Engineer: The target is a monooxygenase from Serratia plymuthica, possibly just one domain of it, and the binder is a nanobody.

Target sequence: MIVAISTFSLLPNQSKKDIEAIFVNSAEEWAKNPHLISKQYFISPDLTHAGGIYYWKTMQDAKNWLGESYSKMILSSYGSIPQVTFYETSFFVDVPNKNITLK

Starting design: EVQLVESGGGLVQTGDSLRLSCAASGSSSSIYAMAWFRQAPGKQRELVARVDRIGIIEYADFAKVRFTISRDTAKQTVYLQMSSLRPEDTAVYYCAVEKFFFEYWGQGTQVTVSS

Backbone model:
Amino acid sequence: MIVAISTFSLLPNQSKKDIEAIFVNSAEEWAKNPHLISKQYFISPDLTHAGGIYYWKTMQDAKNWLGESYSKMILSSYGSIPQVTFYETSFFVDVPNKNITLK
Amino acid sequence: EVQLVESGGGLVQTGDSLRLSCAASGSSSSIYAMAWFRQAPGKQRELVARVDRIGIIEYADFAKVRFTISRDTAKQTVYLQMSSLRPEDTAVYYCAVEKFFFEYWGQGTQVTVSS
């Protein structure tokens, strides 16, 4: 499994609600992607940066979907070029179930 | 799943003004840009103007002074106001919408400028 982390700067003078309205629009499209396992959106508390944590089945899927077309979409939507980093997953700790698995 | 309906093309005289419009129907979520392109006979399709979700506008060099792109987000409509038209502006004008990872294109509207 692959985890990808995307981060980008936000334009000034936006509310959290304004930023989240943009998230919801893209979330509906991400939810239709059969190659994506899950995505968590995040916003810095000072509203200067935002991003997403993506879990993908394969590195090829992660790089295909988070490539140049993705960067253009973030630029046009948020006004900045994202930085994207990719990692292979390792051990997962499931605290509620007290379980440790290699993912 | 986005349909584009273009209008406003036609035959005009040199120096005339013309306003193209393009209404997008279907899902409006994740539209991050709307644009106009043109293609003259025997030439490659070229950007005329593009406006993104945050309001950043890009013009081709030939369009900077004479053409204005605008959009009405409530109507999901993009406009191209063309002024001081010249015979070299004769082309099929295409509306384009960039939604998520997809591009959608209109059928095109003919603009013909007579001398």

How does the nanobody sit?

Analyst: All three CDR loops meet a mostly helical surface. Numbering sequentially along each chain, CDR1 touches the target's Asn25 and Met73, while CDR2 lies against target Leu11, Ile22 and Ser76 to Tyr78. In CDR3, Lys99 forms a salt bridge with target Glu29, and Phe100 and Phe101 cover a hydrophobic patch around target Trp30, Trp65 and Met73. Every structure and binding effect here comes from computation rather than measurement.

Engineer: That design is our template until something beats it. The first trial pairs D52P in CDR2 with F100L. Asp52 touches target Ser76, and Phe100 touches target Glu29, Trp30 and Met73. What is the net effect on binding?

Analyst: A predicted net loss, with no dependable bound arrangement. Proline may strain the loop and leucine may cover the patch less well, but their effects cannot be separated.

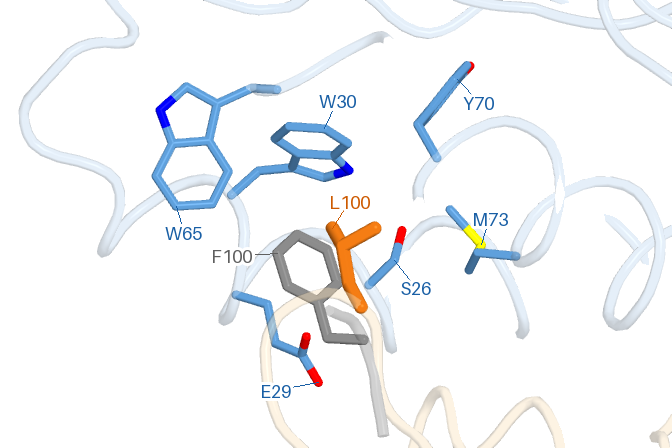
F100L near target Glu29, Trp30 and Met73, with the old side chain gray, the new one orange and the target's residues blue. Dashes in these pictures mark polar contacts in a single prediction; the text goes by what most predictions agree on, which may be fewer bonds.

Engineer: Rate S29G with F100Y as positive, negative or null for affinity. Ser29 in CDR1 rests against target Asn25, and Phe100 against the hydrophobic patch.

Analyst: Negative, the prediction says. The nanobody's placement becomes uncertain. Glycine could loosen CDR1, or tyrosine's hydroxyl could be awkward to bury.

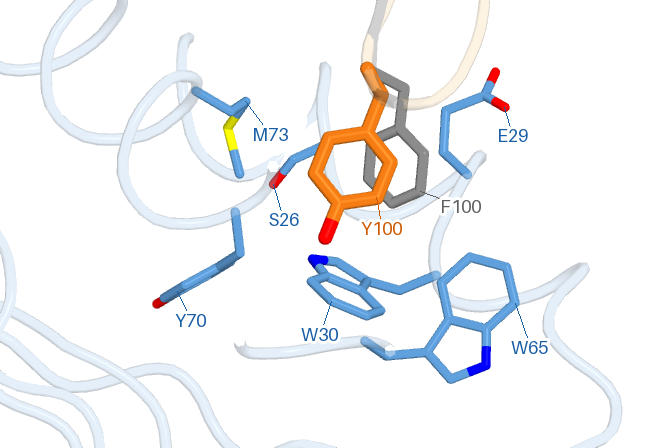
F100Y beside target Glu29, Trp30 and Met73.

Engineer: Tyr32 in CDR1 touches target Met73. Is Y32F predicted to strengthen or weaken binding?

Analyst: Predicted to weaken it, leaving the binding mode unresolved. Only a hydroxyl is removed, which suggests it matters, though the starting contacts do not show why.

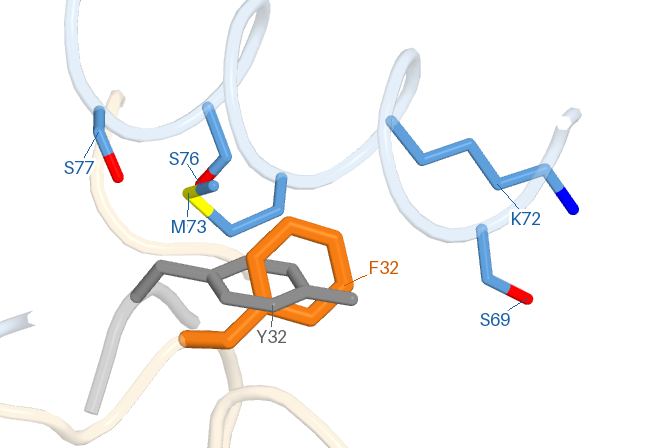
Y32F near target Met73, Ser76 and Ser77.

Engineer: Ser30 in CDR1 touches target Asn25 and hydrogen-bonds to its backbone, while Phe100 meets target Trp30 and Met73. What would you anticipate from S30N with F100L?

Analyst: A decline in predicted binding, with no reliable placement. Both unfavorable leucine variants carry a second substitution, so leucine is only a suspect.

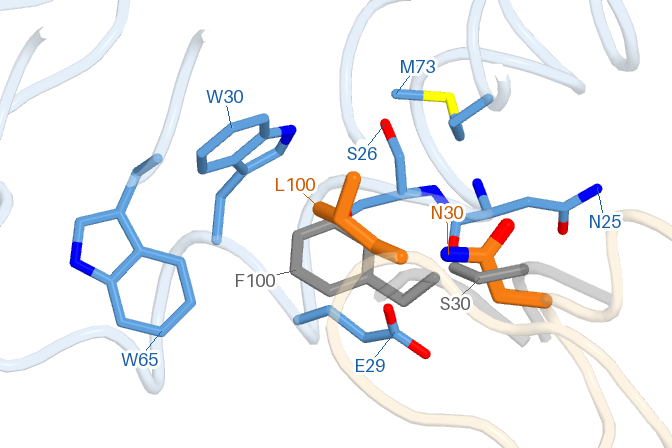
F100L and S30N near target Asn25, Trp30 and Met73.

Engineer: Suppose D52I replaces the aspartate beside target Ser76. What happens to binding?

Analyst: It is predicted to weaken, and no convincing complex emerges. A bulky side chain that branches near the backbone may fit poorly against that helix.

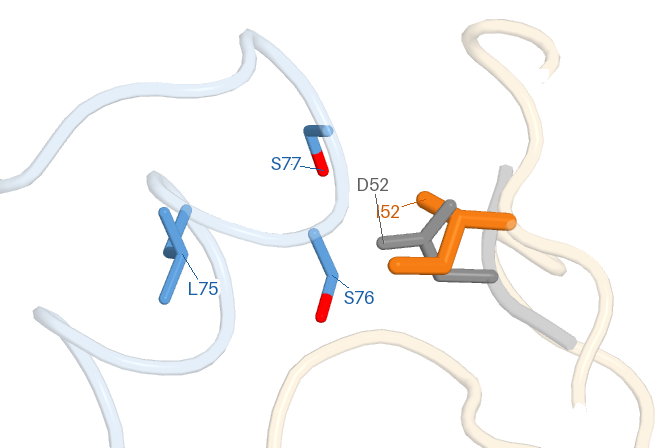
D52I beside target Leu75, Ser76 and Ser77.

Engineer: Arg50 in CDR2 hydrogen-bonds to target Ser76. Tell me what R50N does to affinity.

Analyst: It lowers the predicted affinity, and the nanobody finds no clear seat. Asparagine can form hydrogen bonds too, but is probably too short to reach the serine.

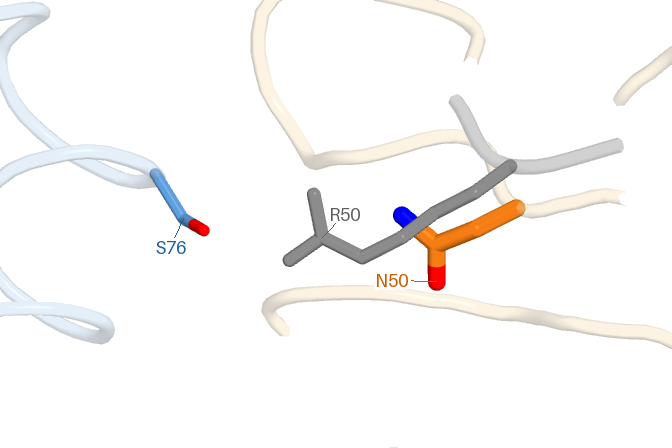
R50N with target Ser76.

Engineer: What is the net effect of F100I alone, replacing the ring against target Glu29, Trp30 and Met73?

Analyst: No net effect is predicted, so the template stays. Isoleucine keeps those partners and adds target Ser26. The binder's Phe101 gains target Glu29 but loses Ser69, Tyr70 and Met73. Position 100 apparently can manage without a ring, at some cost to its neighbor's packing.

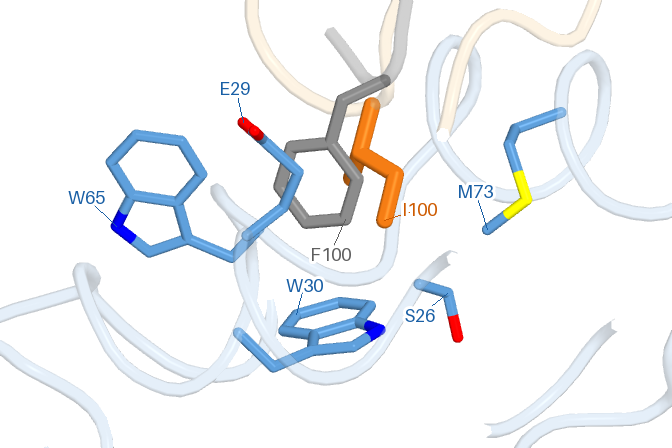
F100I among target Ser26, Glu29, Trp30 and Met73.

Engineer: Rate R53S with F100W. Arg53 in CDR2 lies against target Ile22 and Ser77, and Phe100 is on the hydrophobic patch.

Analyst: Most likely negative for predicted affinity, with no trustworthy complex. Serine gives up arginine's reach and tryptophan may crowd the patch; either could be responsible.

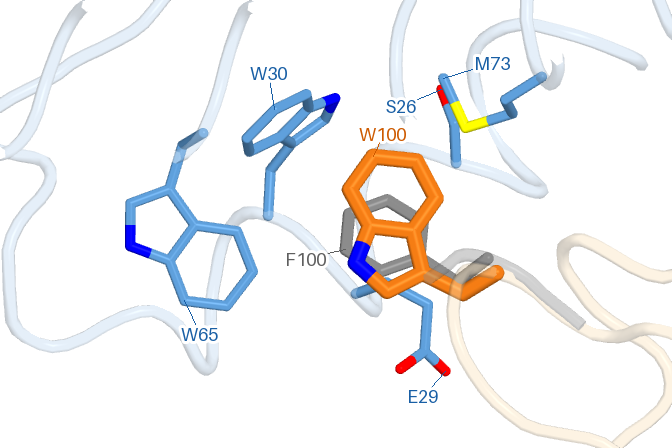
F100W near target Glu29, Trp30 and Met73.

Engineer: In CDR2, Asp52 touches target Ser76, and Ile54 touches target Leu11 and Tyr78. Is D52Q with I54T predicted to strengthen or weaken binding?

Analyst: Neither; predicted binding stays about the same, and the template stands. Both new residues keep the old partners. Flexible glutamine may adapt, and threonine retains isoleucine's branching, though opposing effects could also cancel.

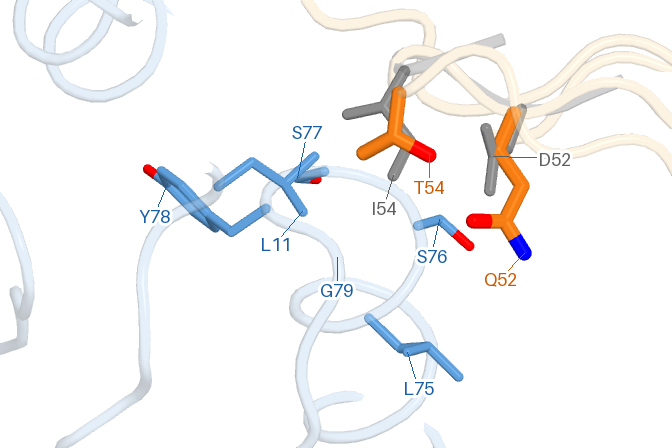
I54T and D52Q near target Leu11, Ser76 and Tyr78.

Engineer: If you tried Y32L, replacing the tyrosine against target Met73, what would you anticipate?

Analyst: A decline in modelled binding, with the docking left in doubt. Since phenylalanine also falls short, hydrophobicity alone seems insufficient here.

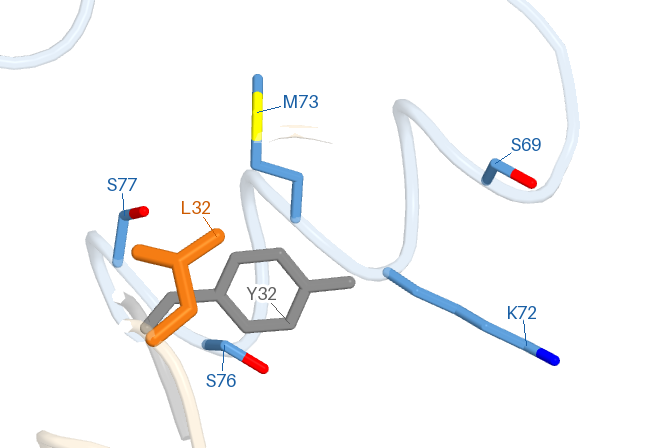
Y32L near target Met73, Ser76 and Ser77.

Engineer: Suppose D52A is introduced where the aspartate meets target Ser76. What happens?

Analyst: Binding is expected to improve, and this becomes the template. Alanine still touches Ser76, and the binder's Ile54 gains target Ser77. A small neutral residue plausibly lets CDR2 settle closer. Losing the charge cannot be the whole story, since isoleucine loses it too.

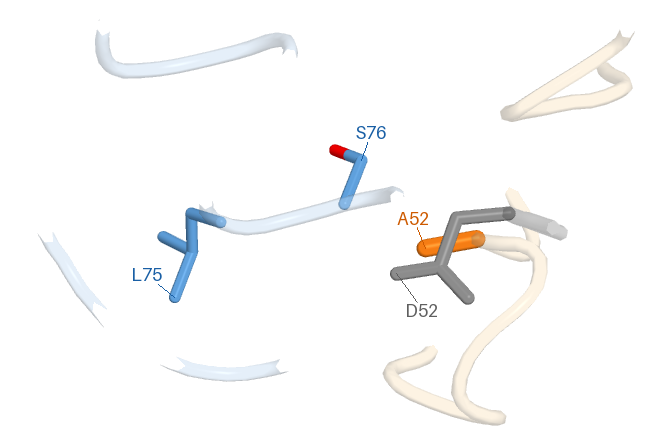
D52A beside target Leu75 and Ser76.

Engineer: In this template, Ile54 touches target Leu11, Ser76, Ser77 and Tyr78, with a backbone-to-backbone hydrogen bond to Ser76. Tell me what I54V does to affinity.

Analyst: It raises the predicted affinity and joins D52A in the template. Valine keeps all of that and adds target Gly79, in the loop just past the helix. The shorter branched side chain seems to nestle more neatly.

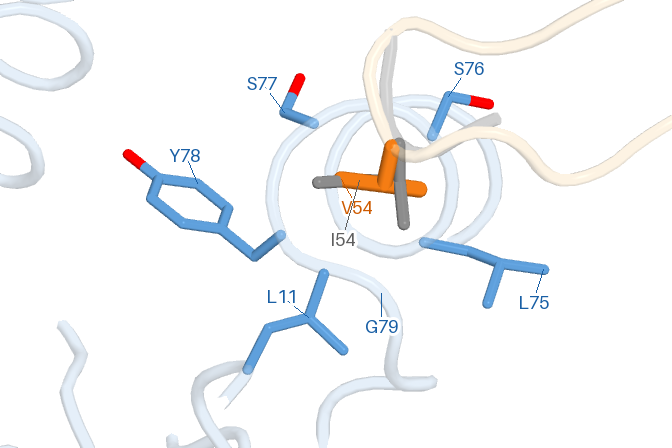
I54V among target Leu11 and Ser76 to Gly79.

Engineer: Arg53 now only grazes target Ile22 and Ser76, while Phe100 contacts target Ser26, Glu29, Trp30 and Met73. What is the net effect of R53Y with F100I?

Analyst: A large predicted loss. Tyr53 meets target Ile22 and Ser77 and forms a backbone hydrogen bond with Ser76, while Ile100 keeps the same partners. Among other shifts, the binder's Ile56 loses target Leu75 and Phe101 loses target Ser69. These changes hardly explain so large a drop. F100I alone is neutral on the earlier template, which casts suspicion on tyrosine without isolating it.

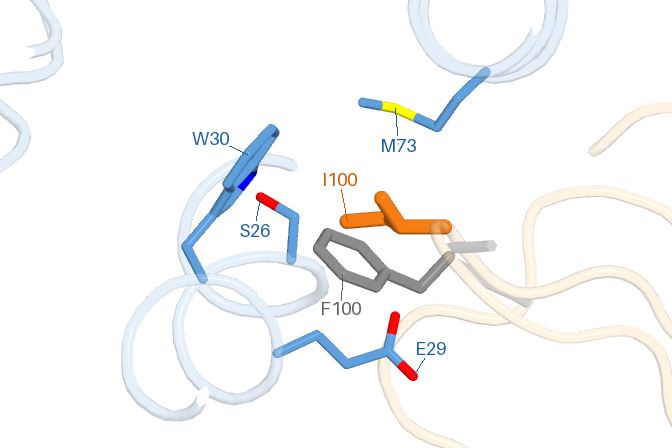
F100I against target Ser26, Glu29, Trp30 and Met73.

Engineer: Rate R50N with F101I. Arg50 hydrogen-bonds to target Ser76 and lies against the similarly charged Lys72. Phe101 touches target Trp30, Trp65, Ser69, Tyr70 and Met73.

Analyst: Negative, by prediction. Asn50 makes no lasting contact, Ile101 misses target Trp30, and Ile56 loses target Leu75. Relief from charge repulsion apparently fails to compensate, as do new hydrogen bonds from the binder's Glu98 to target Ser76 and the Met73 backbone. R50N is unfavorable alone earlier, so isoleucine's share is unclear.

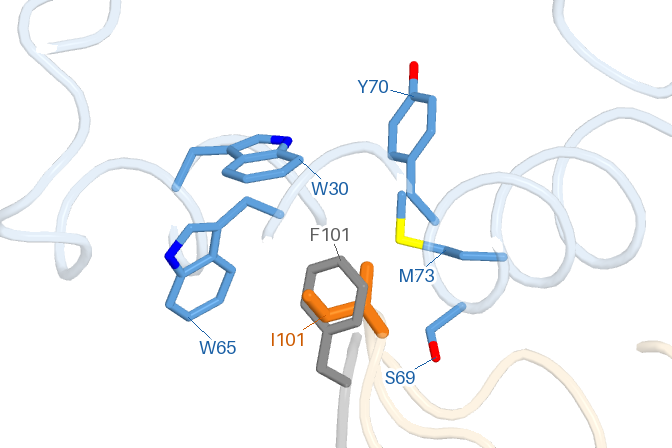
F101I near target Trp30, Trp65, Tyr70 and Met73.

Engineer: Tyr32 now touches target Met73, Ser76 and Ser77, and Val54 spans target Leu11 and Ser76 to Gly79. Is Y32R with V54A predicted to strengthen or weaken binding?

Analyst: Predicted to weaken it greatly. Arg32 keeps Met73 and hydrogen-bonds to Ser76, but the binder's Arg50 loses its own bond to that serine. Ala54 retains the backbone hydrogen bond yet nestles only against Tyr78. The arginines may compete, and alanine probably leaves a gap; neither is tested alone.

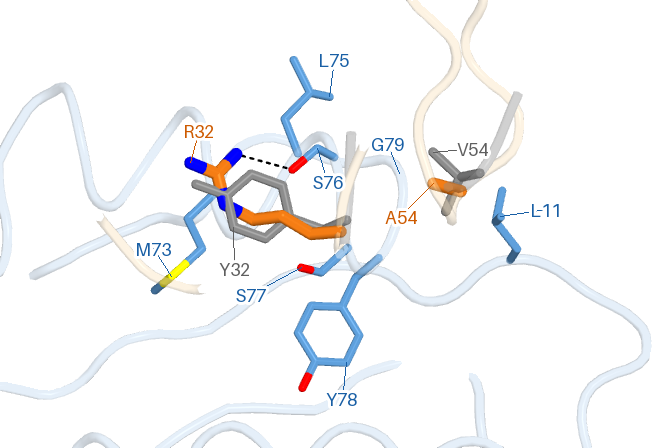
V54A and Y32R near target Leu11, Met73, Ser76 and Tyr78.

Engineer: Ser30 touches target Asn25, and Phe101 sits among target Trp30, Trp65, Ser69, Tyr70 and Met73. What would you anticipate from S30G with F101Y?

Analyst: An improvement in predicted binding, and both enter the template. Gly30 merely brushes Asn25. Tyr101 keeps the ring's partners and adds a hydrogen bond to the backbone of target Trp65. Anchoring a well-seated ring this way is a plausible explanation, but glycine may contribute too.

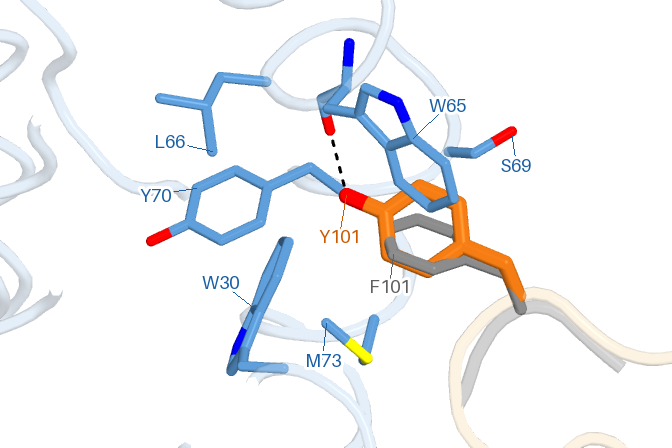
F101Y among target Trp30, Trp65, Ser69, Tyr70 and Met73.

Engineer: Phe102 in CDR3 makes only glancing contact with target Glu29. Suppose F102G is introduced. What happens to binding?

Analyst: It is expected to weaken, so the template stays. Gly102 has no stable partner. CDR1 gains hydrogen bonds to target Asn25, Glu28 and Glu29, but Tyr32, Ile56 and Phe100 lose target Ser77, Leu75 and Ser26, respectively. The ring may support the loop's shape, with glycine letting the nanobody shift.

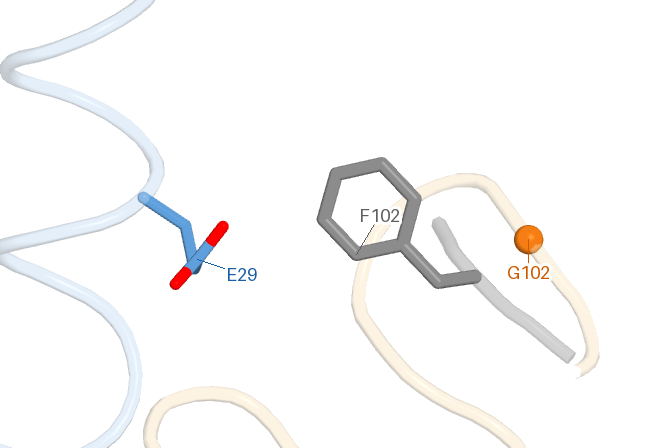
F102G with target Glu29.

Engineer: Ile56 in CDR2 rests against target Leu75. Tell me what I56V does to affinity.

Analyst: It lowers the predicted affinity and is not kept. Valine no longer holds any target contact, probably because it is one carbon too short to reach the leucine.

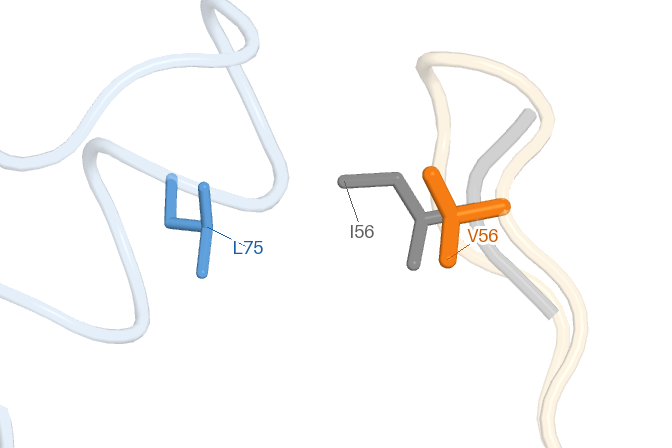
I56V with target Leu75.

Engineer: Which design is best overall?

Analyst: The template carrying S30G, D52A, I54V and F101Y. Its predicted binding is far better than the starting design's, though the modelled interface is only moderately certain.

Final design: EVQLVESGGGLVQTGDSLRLSCAASGSSSGIYAMAWFRQAPGKQRELVARVARVGIIEYADFAKVRFTISRDTAKQTVYLQMSSLRPEDTAVYYCAVEKFYFEYWGQGTQVTVSS

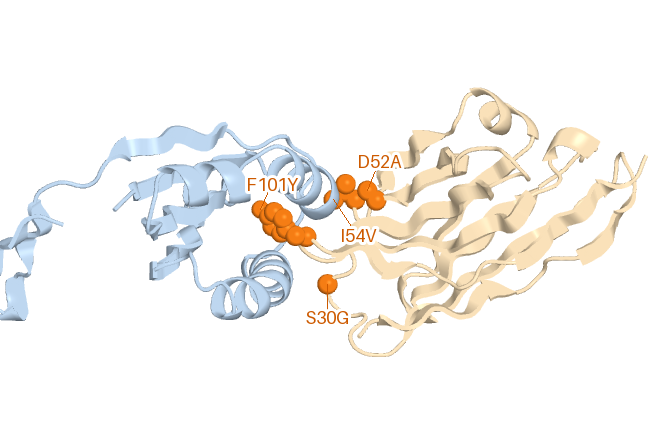
The whole final complex, with the target pale blue, the binder pale orange and the side chains that differ from the start as orange spheres.

Engineer: So what does this target want from a binder?

Analyst: The predictions favor covering two neighboring sites. On the patch around target Trp30, Trp65 and Met73, they favor a hydrophobic residue at binder position 100, phenylalanine or, on the starting design, isoleucine. Beside it belongs an aromatic ring at 101, with tyrosine, introduced together with Gly30, also bonding to the target's backbone.

Around target Ser76, they favor a closely fitted CDR2: small alanine at 52, compact valine at 54 with its backbone hydrogen bond, isoleucine at 56 to reach target Leu75, and long arginine at 50 to bond to the serine. Tyr32 bridges target Met73 and Ser76, while the binder's Glu98 forms a salt bridge with target Lys72.

They argue against replacing Tyr32, shortening Arg50 or Ile56, putting isoleucine at 52, or reducing Phe102 to glycine. Proline at 52, serine or tyrosine at 53, alanine at 54, and leucine, tyrosine or tryptophan at 100 appear only in unfavorable pairs, so they deserve caution. Extra hydrogen bonds are not predicted to help when they come at the expense of close packing.